Substitutions in a minibinder against a hemerythrin-like domain-containing protein

The target is a hemerythrin-like domain-containing protein from Lentisphaerota.

Target sequence: MENEMKKPAVGHRKIKWHNDLDTGIELIDKQHKEFIRLVNCLLDDSIKDGDGHILKDAFLFLKYYVCEHFGAEEAFMVEYKYLHYAQHKTRHLYFRSELDRLSGLHLSGSISDREVALKLNYLTTNWFLNHIKTEDRTFCNFLLEKAGNDKKGLLGKLRILVKGFFKTVKRK

Starting binder sequence: DAERVLRRARRAADRRNGSLFAFYDDDGGTLPIFLLFEDDDGDDTVRILRLPASSSGQRRRAQRALRRLRRR

The predicted pose of the binder on its target:
């Protein structure tokens, strides 16, 4: 008797990288992969253990990463005069707004830490992944088209800008 | 000493072909350090070390150590 419906023991629920997440720009793909891997670990642990400290760390990492990652993308959009910059930034603002809303639910205690972790996992696995495979890929295709035959020059500029943003962690 | 801890964390990440993320948390007055690596079973693992850095001197030292770490 084979039972396909039996759920395996709860453990790491890794989101595997799929080709529709590839932007074609290695530096950006590396950042997206690191983000997904780290968030998966933090949120899986938060869901399993209900540990408010791990959940606080997940919110903290997401806030840090959002500032660096979205900022770098937006800087490239401005530099290359990306036609859909305003729309793309509005999507980034939506993610920040939802992150702030869930952080508020966590701080108020109006729902359990496990429920917050599940909602945060839904945000990162549904909204953020879809954002990558739609809007980020479209922007990266635009960049590659603008570079034309000078893709090495484009990659050099991307390396400098990415390093600049991640060097400046928190400046007020 | 944040610089010593960050250097040890970087070495640990390097030995495991891992990634290190660190930043100063103004609100908490701490320096969280995240180590992402693949364990012996091939599963992703994260270790988090949280250093208190609430005094102005500790904050300045932590931020200086972060800048040095990122230049490498």
């Amino acid at each position: 008797m084979e039972n396909e419906m039996k759920k395996p023991a709860v453990g790491h629920r890794k989101i595997k990288w799929h080709n529709d997440l590839d932007t074609g720009i290695e530096l950006i793909d590396k950042q997206h992969k690191e983000f997904i891997r780290l968030v998966n670990c933090l949120l899986d642990d938060s869901i399993k253990d209900g540990d408010g400290h791990i959940l606080k760390d997940a919110f903290l990492f997401l806030k840090y990463y959002v500032c660096e990652h979205f900022g770098a993308e937006e800087a490239f959009m401005v530099e290359y005069k990306y036609l859909h910059y305003a729309q793309h930034k509005t999507r980034h603002l939506y993610f920040r707004s939802e992150l702030d809303r869930l952080s508020g639910l966590h701080l108020s205690g109006s729902i359990s830490d496990r429920e917050v972790a599940l909602k945060l996992n839904y945000l990162t696995t549904n909204w953020f992944l879809n954002h990558i495979k739609t809007e980020d890929r479209t922007f990266c295709n635009f960049l590659l088209e603008k570079a034309g035959n000078d893709k090495k020059g484009l990659l050099g500029k991307l390396r400098i800008l990415v390093k600049g943003f991640f060097k400046t962690v928190k400046r007020k | 000493d944040a610089e010593r801890v960050l250097r040890r964390a970087r070495r640990a990440a390097d030995r495991r072909n891992g990634s290190l993320f660190a930043f100063y948390d103004d609100d908490g007055g701490t320096l969280p350090i995240f180590l992402l690596f693949e364990d012996d079973d091939g599963d992703d693992t994260v270790r988090i070390l949280r250093l208190p850095a609430s005094s102005s001197g500790q904050r300045r030292r932590a931020q200086r150590a972060l800048r040095r770490l990122r230049r490498r």

All structures and binding effects described here are computed predictions, not measurements.

1. For the binder carrying F23M+D25V, predicted association with the target is disfavored relative to the starting design, which remains the incumbent. On the binder's first strand, F23 lies against target L60, F61, Y64 and V169, and D25 touches target L60. The variant cannot be placed reliably. Losing a flat ring from this largely aromatic patch is a plausible cost, though the two substitutions are not separated.

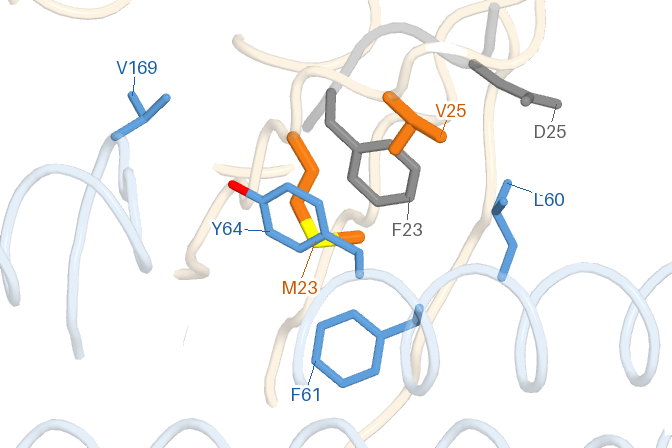
F23M+D25V beside target L60, F61, Y64 and V169, with old side chains in gray, new ones in orange and target residues in blue. Each close-up shows one of several predicted models, with close polar atoms joined by dashes; the discussion ignores those that don't recur across predictions.

2. If D25N+I48L is applied to the binder, binding is predicted to go down. In the incumbent, D25 touches target L60, while I48 on the third strand meets target L42 and D57. One substitution removes a charge and the other moves a side-chain branch, but without a dependable pose it is unclear which matters.

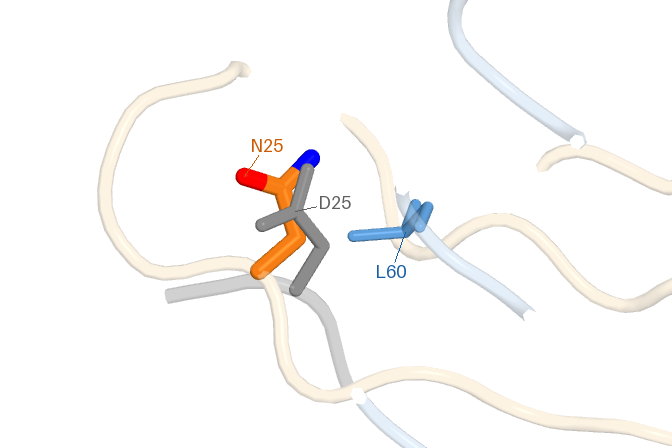
D25N near target L60, with the variant laid onto the incumbent's pose.

3. F23Q+D43T+D44L gives a much looser predicted binder than the incumbent. Q23 puts a polar amide where the binder had a ring against hydrophobic target residues, and L44 cannot keep the salt bridge from D44 to target R37. Binder D43 has no stable contact to lose. The first two changes are the likelier causes, although the variant's placement is uncertain.

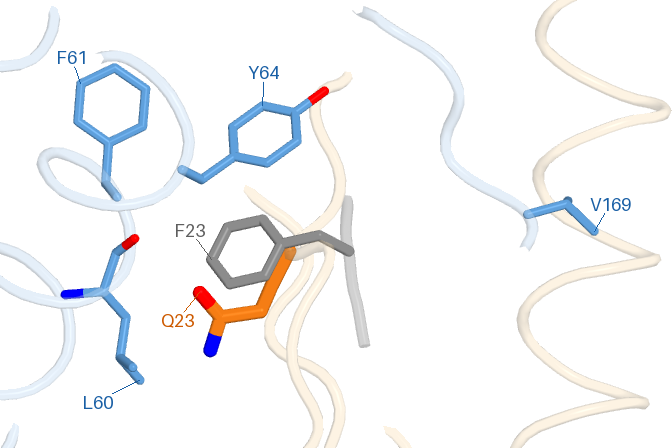
F23Q with target L60, F61, Y64 and V169.

4. E38L+R70Y is a large predicted regression from the incumbent. Binder E38, on the second strand, only grazes target R37, and binder R70, on the second helix, only grazes target F166. Both charged side chains become more hydrophobic, and no reliable pose results. Such slight contacts do not explain the size of the loss.

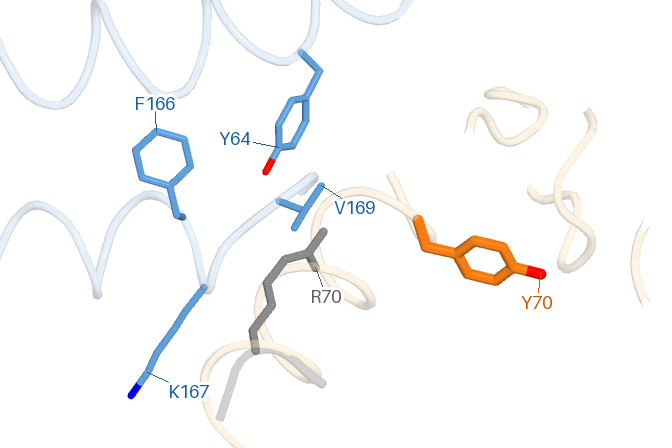
R70Y near target Y64, F166, K167 and V169, with the variant laid onto the incumbent's pose.

5. Judged against the incumbent, L35I+V46Y confers essentially no change in predicted binding and is not kept. Binder V46 rests on target C41 and L42. The larger tyrosine retains both, reaches target L38 and D45, and hydrogen bonds to the latter. Binder position 35 has no lasting contact in either form. Extra contacts do not necessarily make a better design.

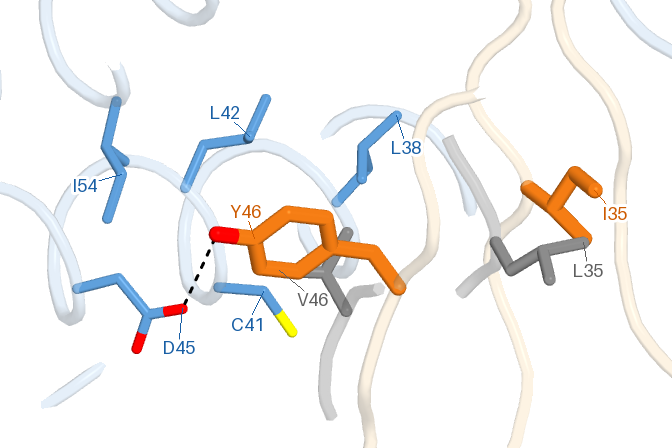
L35I+V46Y with target L38, C41, L42, D45 and I54.

6. With G42D+T45K in place, the binder is predicted to underperform the incumbent. On the binder's third strand, G42 makes no consistent contact and T45 just brushes target C41. The variant has no trustworthy pose, and the old contacts offer no explanation. Lost glycine flexibility or the added charges could be responsible.

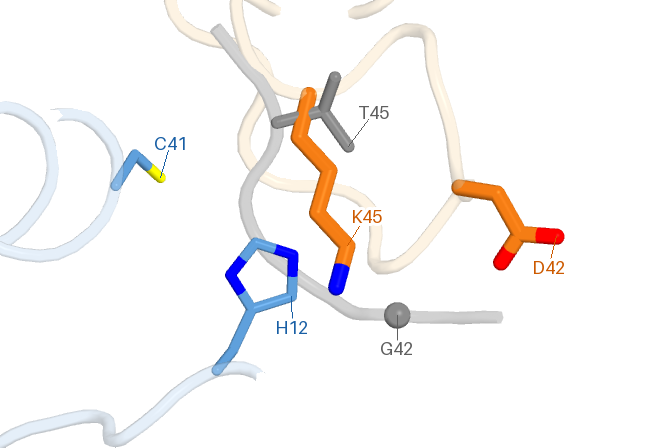
G42D+T45K near target H12 and C41, with the variant laid onto the incumbent's pose.

7. For the binder carrying F23Y+D25L, modelled association is disfavored relative to the incumbent. Both binder positions originally touch target L60, and their new contacts cannot be assigned with confidence. Tyrosine preserves the ring, so ring loss cannot explain this result. Replacing binder D25 is common to variants 1, 2 and 7, which suggests that aspartate is useful here, though it never changes alone.

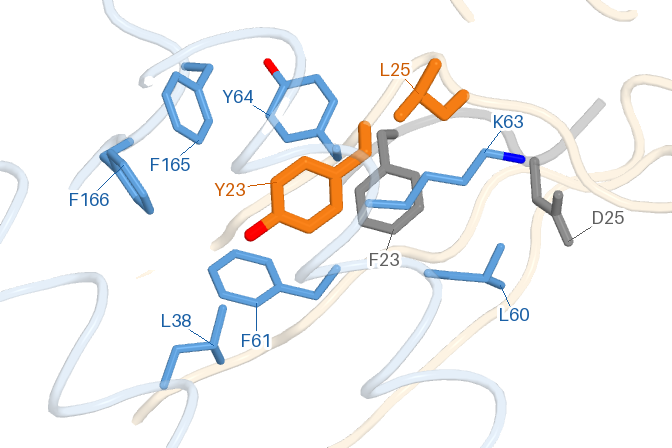
F23Y+D25L with target L38, L60, F61, K63, Y64, F165 and F166.

8. If L20Y+P32F is applied, predicted binding goes up, and this variant becomes the incumbent. Binder L20 has no stable contact, whereas Y20 lies against K167 in the target's C-terminal loop. Binder F32 touches target L60, as the proline did. Elsewhere, binder F21 trades target L38 for Y64, binder Y24 gains a backbone hydrogen bond to target Y64, and binder D14 reaches target V169. The gain may come from a ring covering lysine's aliphatic stem, from removing a proline from the second strand, or from both.

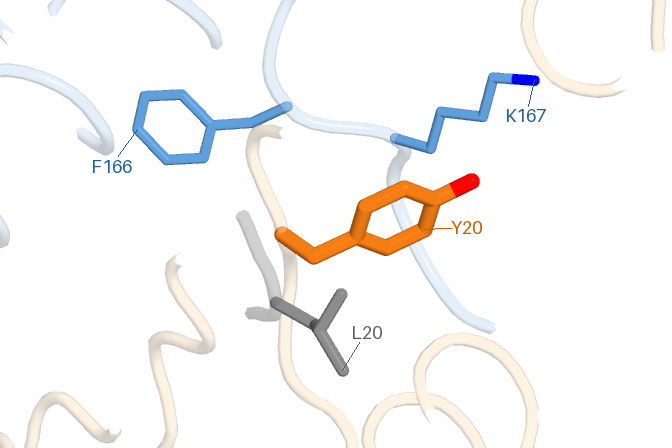
L20Y with target F166 and K167.

9. F34M+D43R+I48E yields a far looser predicted binder than the incumbent. Binder F34, on the second strand, spans target L38, L42, D57 and F61. Binder I48 adjoins target L42 and D57, while binder D43 has no steady partner. The new pose is unresolved, but methionine may fill the ring's site poorly, and glutamate may be repelled by target D57.

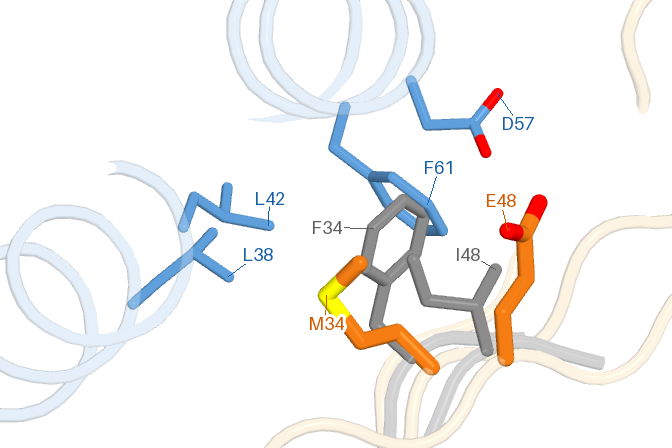
F34M+I48E with target L38, L42, D57 and F61.

10. N17D+F21Y is a predicted improvement on the incumbent, and both substitutions carry forward. Binder F21 by now sits among target F61, Y64, Y65, G164, F165 and F166. Tyrosine keeps most of that packing and adds hydrogen bonds to target E68 and the backbone of target Y64, so its hydroxyl appears to suit the pocket's polar edge. Binder D17 turns a glancing loop contact into a hydrogen bond to the backbone of target R171. Either substitution could supply the gain, which comes despite losing the contacts that binder D14 and Y24 had acquired.

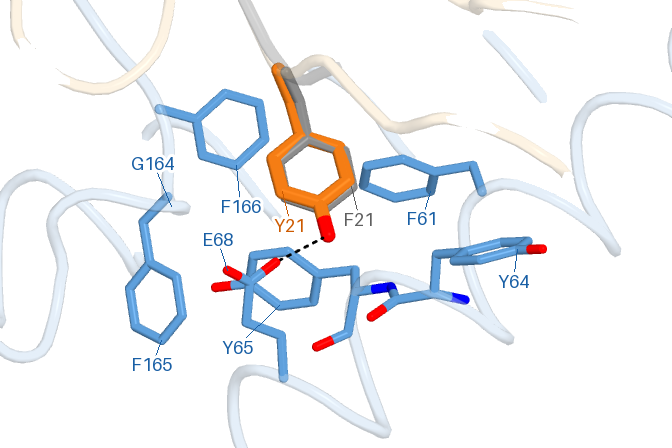
F21Y with target F61, Y64, Y65, E68, G164, F165 and F166.

11. Judged against the incumbent, Y21L+V46I+I48Y confers greatly diminished predicted binding. Leucine has neither the ring nor the hydroxyl that binder Y21 uses in the aromatic pocket. The other substitutions add bulk where binder V46 meets target L38 and C41 and binder I48 meets target D57. Losing Y21 is a likely contributor, but there is no reliable pose to check.

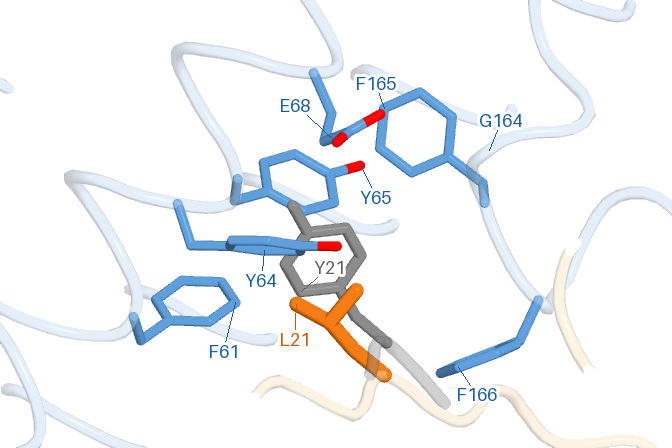
Y21L with target F61, Y64, Y65, E68, G164, F165 and F166.

12. With R15Y+D27G+R72F in place, the binder is predicted to underperform the incumbent by a wide margin. Binder R15 loses a backbone hydrogen bond to target R171, D27 its salt bridge to target K63, and R72 a faint contact with target K167. None of the replacements finds a steady partner. The pose shifts and binder Y21 loses its hydrogen bonds to target Y64 and E68, suggesting that peripheral contacts help hold the central ones in register.

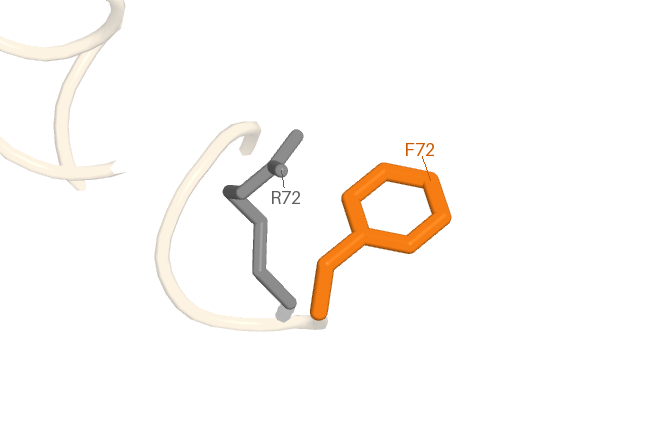
R72F, with the incumbent laid onto the new pose and no target residue close enough to draw.

13. For the binder carrying D26E+F34V, computed association is strongly disfavored relative to the incumbent. Of the ring's partners, the smaller binder V34 keeps only target F61, and binder E26 lacks the backbone hydrogen bond that D26 makes to target Y64. The binder again shifts, with Y21 bonding to target E34 instead of Y64 and E68. An underfilled hydrophobic site may contribute to the movement.

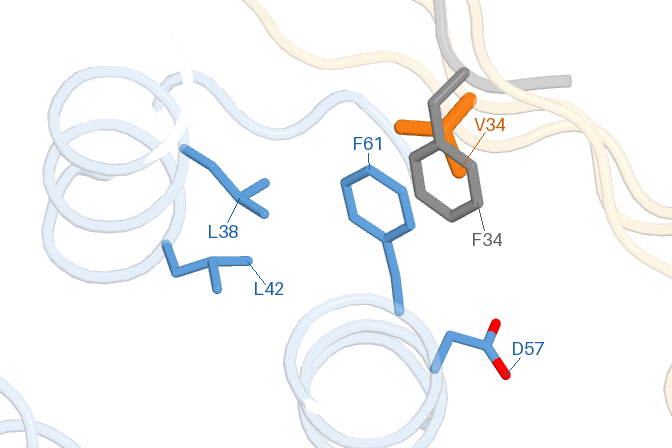
F34V with target L38, L42, D57 and F61.

14. If D14E+V46Y+R72E is applied, binding is expected to go up, and this variant becomes the incumbent. On the binder's first helix, the longer E14 reaches target V169 and R171, where D14 has no steady contact. Binder Y46 again covers target L38, C41, L42 and D45 and hydrogen bonds to D45. Binder E72 only skims target K167, though its negative charge may suit that basic loop. Since V46Y brings no net gain in variant 5, the glutamates or the combination may be what helps.

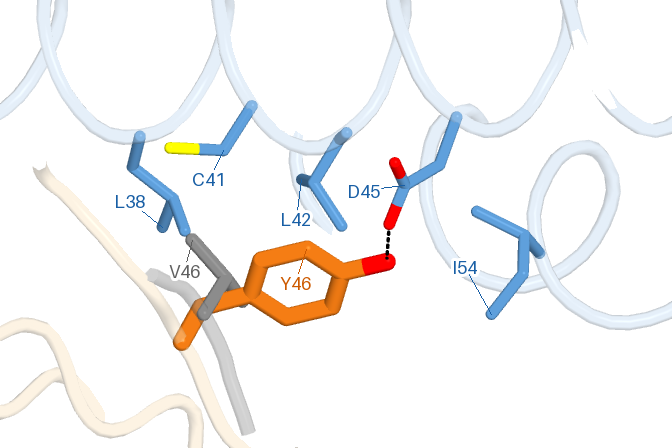
V46Y with target L38, C41, L42, D45 and I54.

15. F34G+R50E produces a looser predicted binder than the incumbent. Glycine gives up all the packing of binder F34, and binder E50 replaces a salt bridge to target D57 with a nearby like charge. Binder Y21 also loses its hydrogen bonds to the target backbone. Both a cavity and charge repulsion are plausible costs.

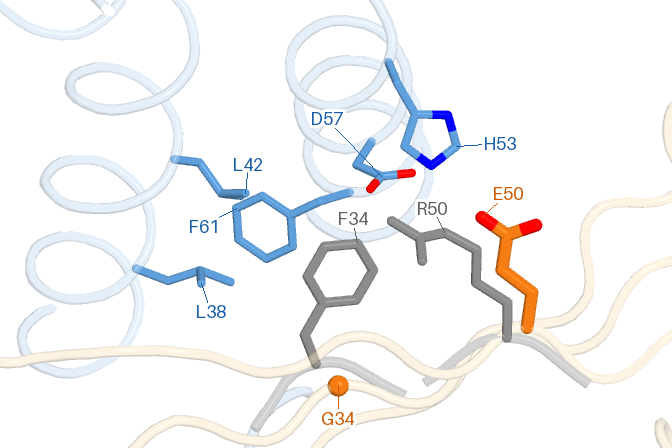
F34G+R50E with target L38, L42, H53, D57 and F61.

16. F32L+L36M+L69I amounts to no clear predicted change from the incumbent, which stays. Binder L32 makes lighter contact with target L60 than the ring does. Binder M36 retains target R37 and L38 but drops target E34, and binder position 69 still only grazes target K167. These positions seem to tolerate other hydrophobic side chains.

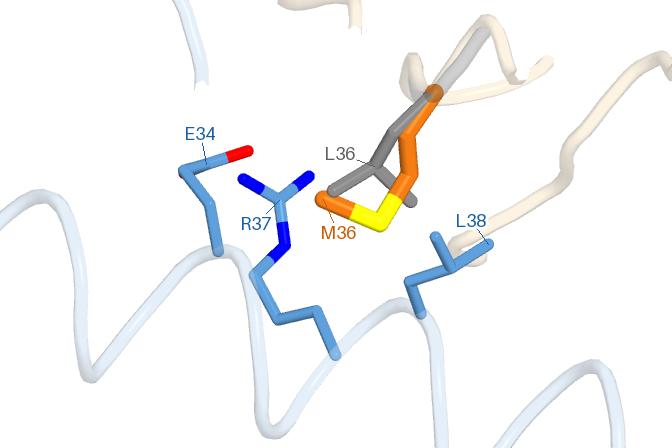
L36M with target E34, R37 and L38.

17. Judged against the incumbent, F32Y+F34Y confers about the same predicted binding and is not carried forward. Both binder rings keep their target partners, and Y34 adds a hydrogen bond to the backbone of target D57. Set beside the losses in variants with methionine, valine or glycine, this suggests that the ring matters at binder position 34, while a hydroxyl adds little.

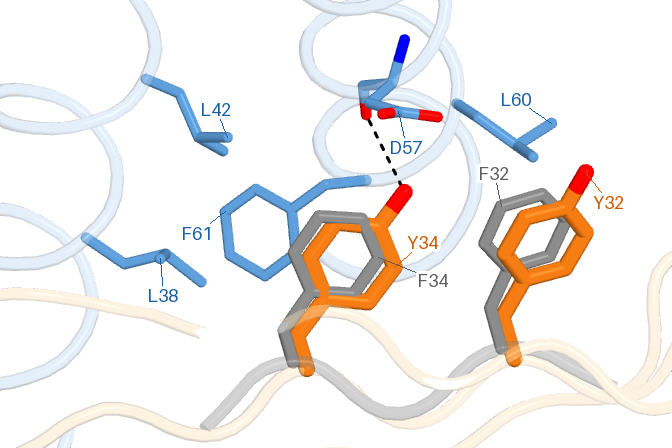
F32Y+F34Y with target L38, L42, D57, L60 and F61.

18. With Y21M+T45V in place, the binder is predicted to underperform the incumbent. Binder M21 touches target F61, Y64, Y65 and F166, but loses target E68, G164 and F165 and all of the tyrosine's hydrogen bonds. Binder position 45 remains at the fringe of target C41, so Y21M is the likelier cause. A new salt bridge from binder D17 to target R171 does not make up the difference.

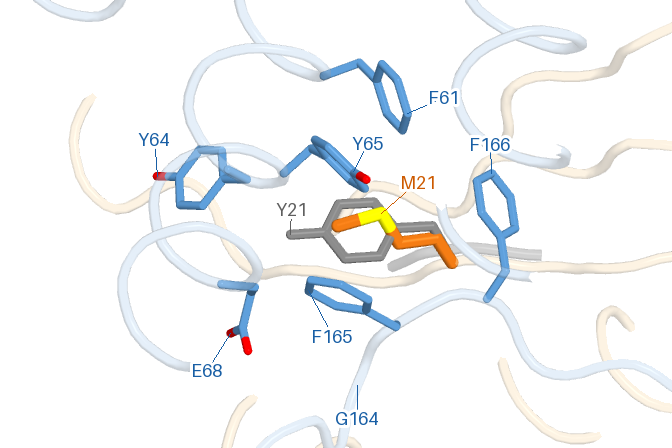
Y21M with target F61, Y64, Y65, E68, G164, F165 and F166.

The best design overall is variant 14, which carries D14E+N17D+L20Y+F21Y+P32F+V46Y+R72E. It is predicted to bind far better than the starting design, and its interface is modelled with confidence.

Final binder sequence: DAERVLRRARRAAERRDGSYYAFYDDDGGTLFIFLLFEDDDGDDTYRILRLPASSSGQRRRAQRALRRLRRE

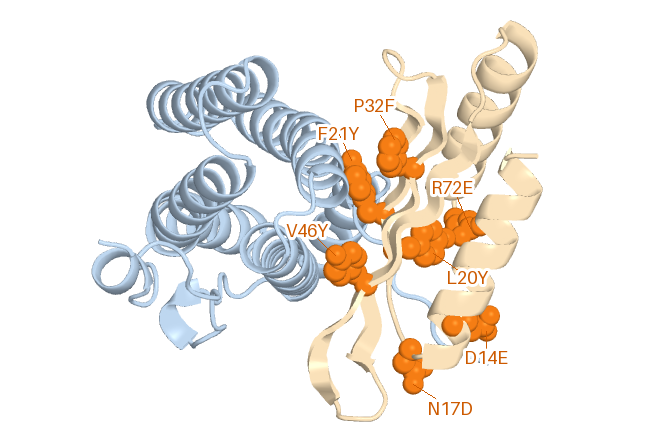
The whole final complex, with the target in pale blue, the binder in pale orange and side chains that differ from the start as orange spheres.

The predictions favor a binder whose strands present aromatic side chains to the target's helices and C-terminal loop. Tyrosine is preferred at binder position 21, where it packs among target F61, Y65, F165 and F166 and hydrogen bonds to target E68 and nearby backbone. Binder position 34 takes phenylalanine or tyrosine over target L38, L42 and F61, and position 23 fares best as phenylalanine against target L60, F61 and Y64. Binder E14, D17 and Y20 accompany gains along the target's loop, and binder Y46 extends toward target D45, though none is tested alone. Binder positions 32 and 36 accept some hydrophobic variation.

Around this core, the predictions favor keeping binder D25 and D26 beside target Y64, along with the salt bridges from binder D27, D44 and R50 to target K63, R37 and D57, respectively. They disfavor variants that remove the ring at binder position 21, 23 or 34, replace binder I48, or put an acidic side chain next to target D57.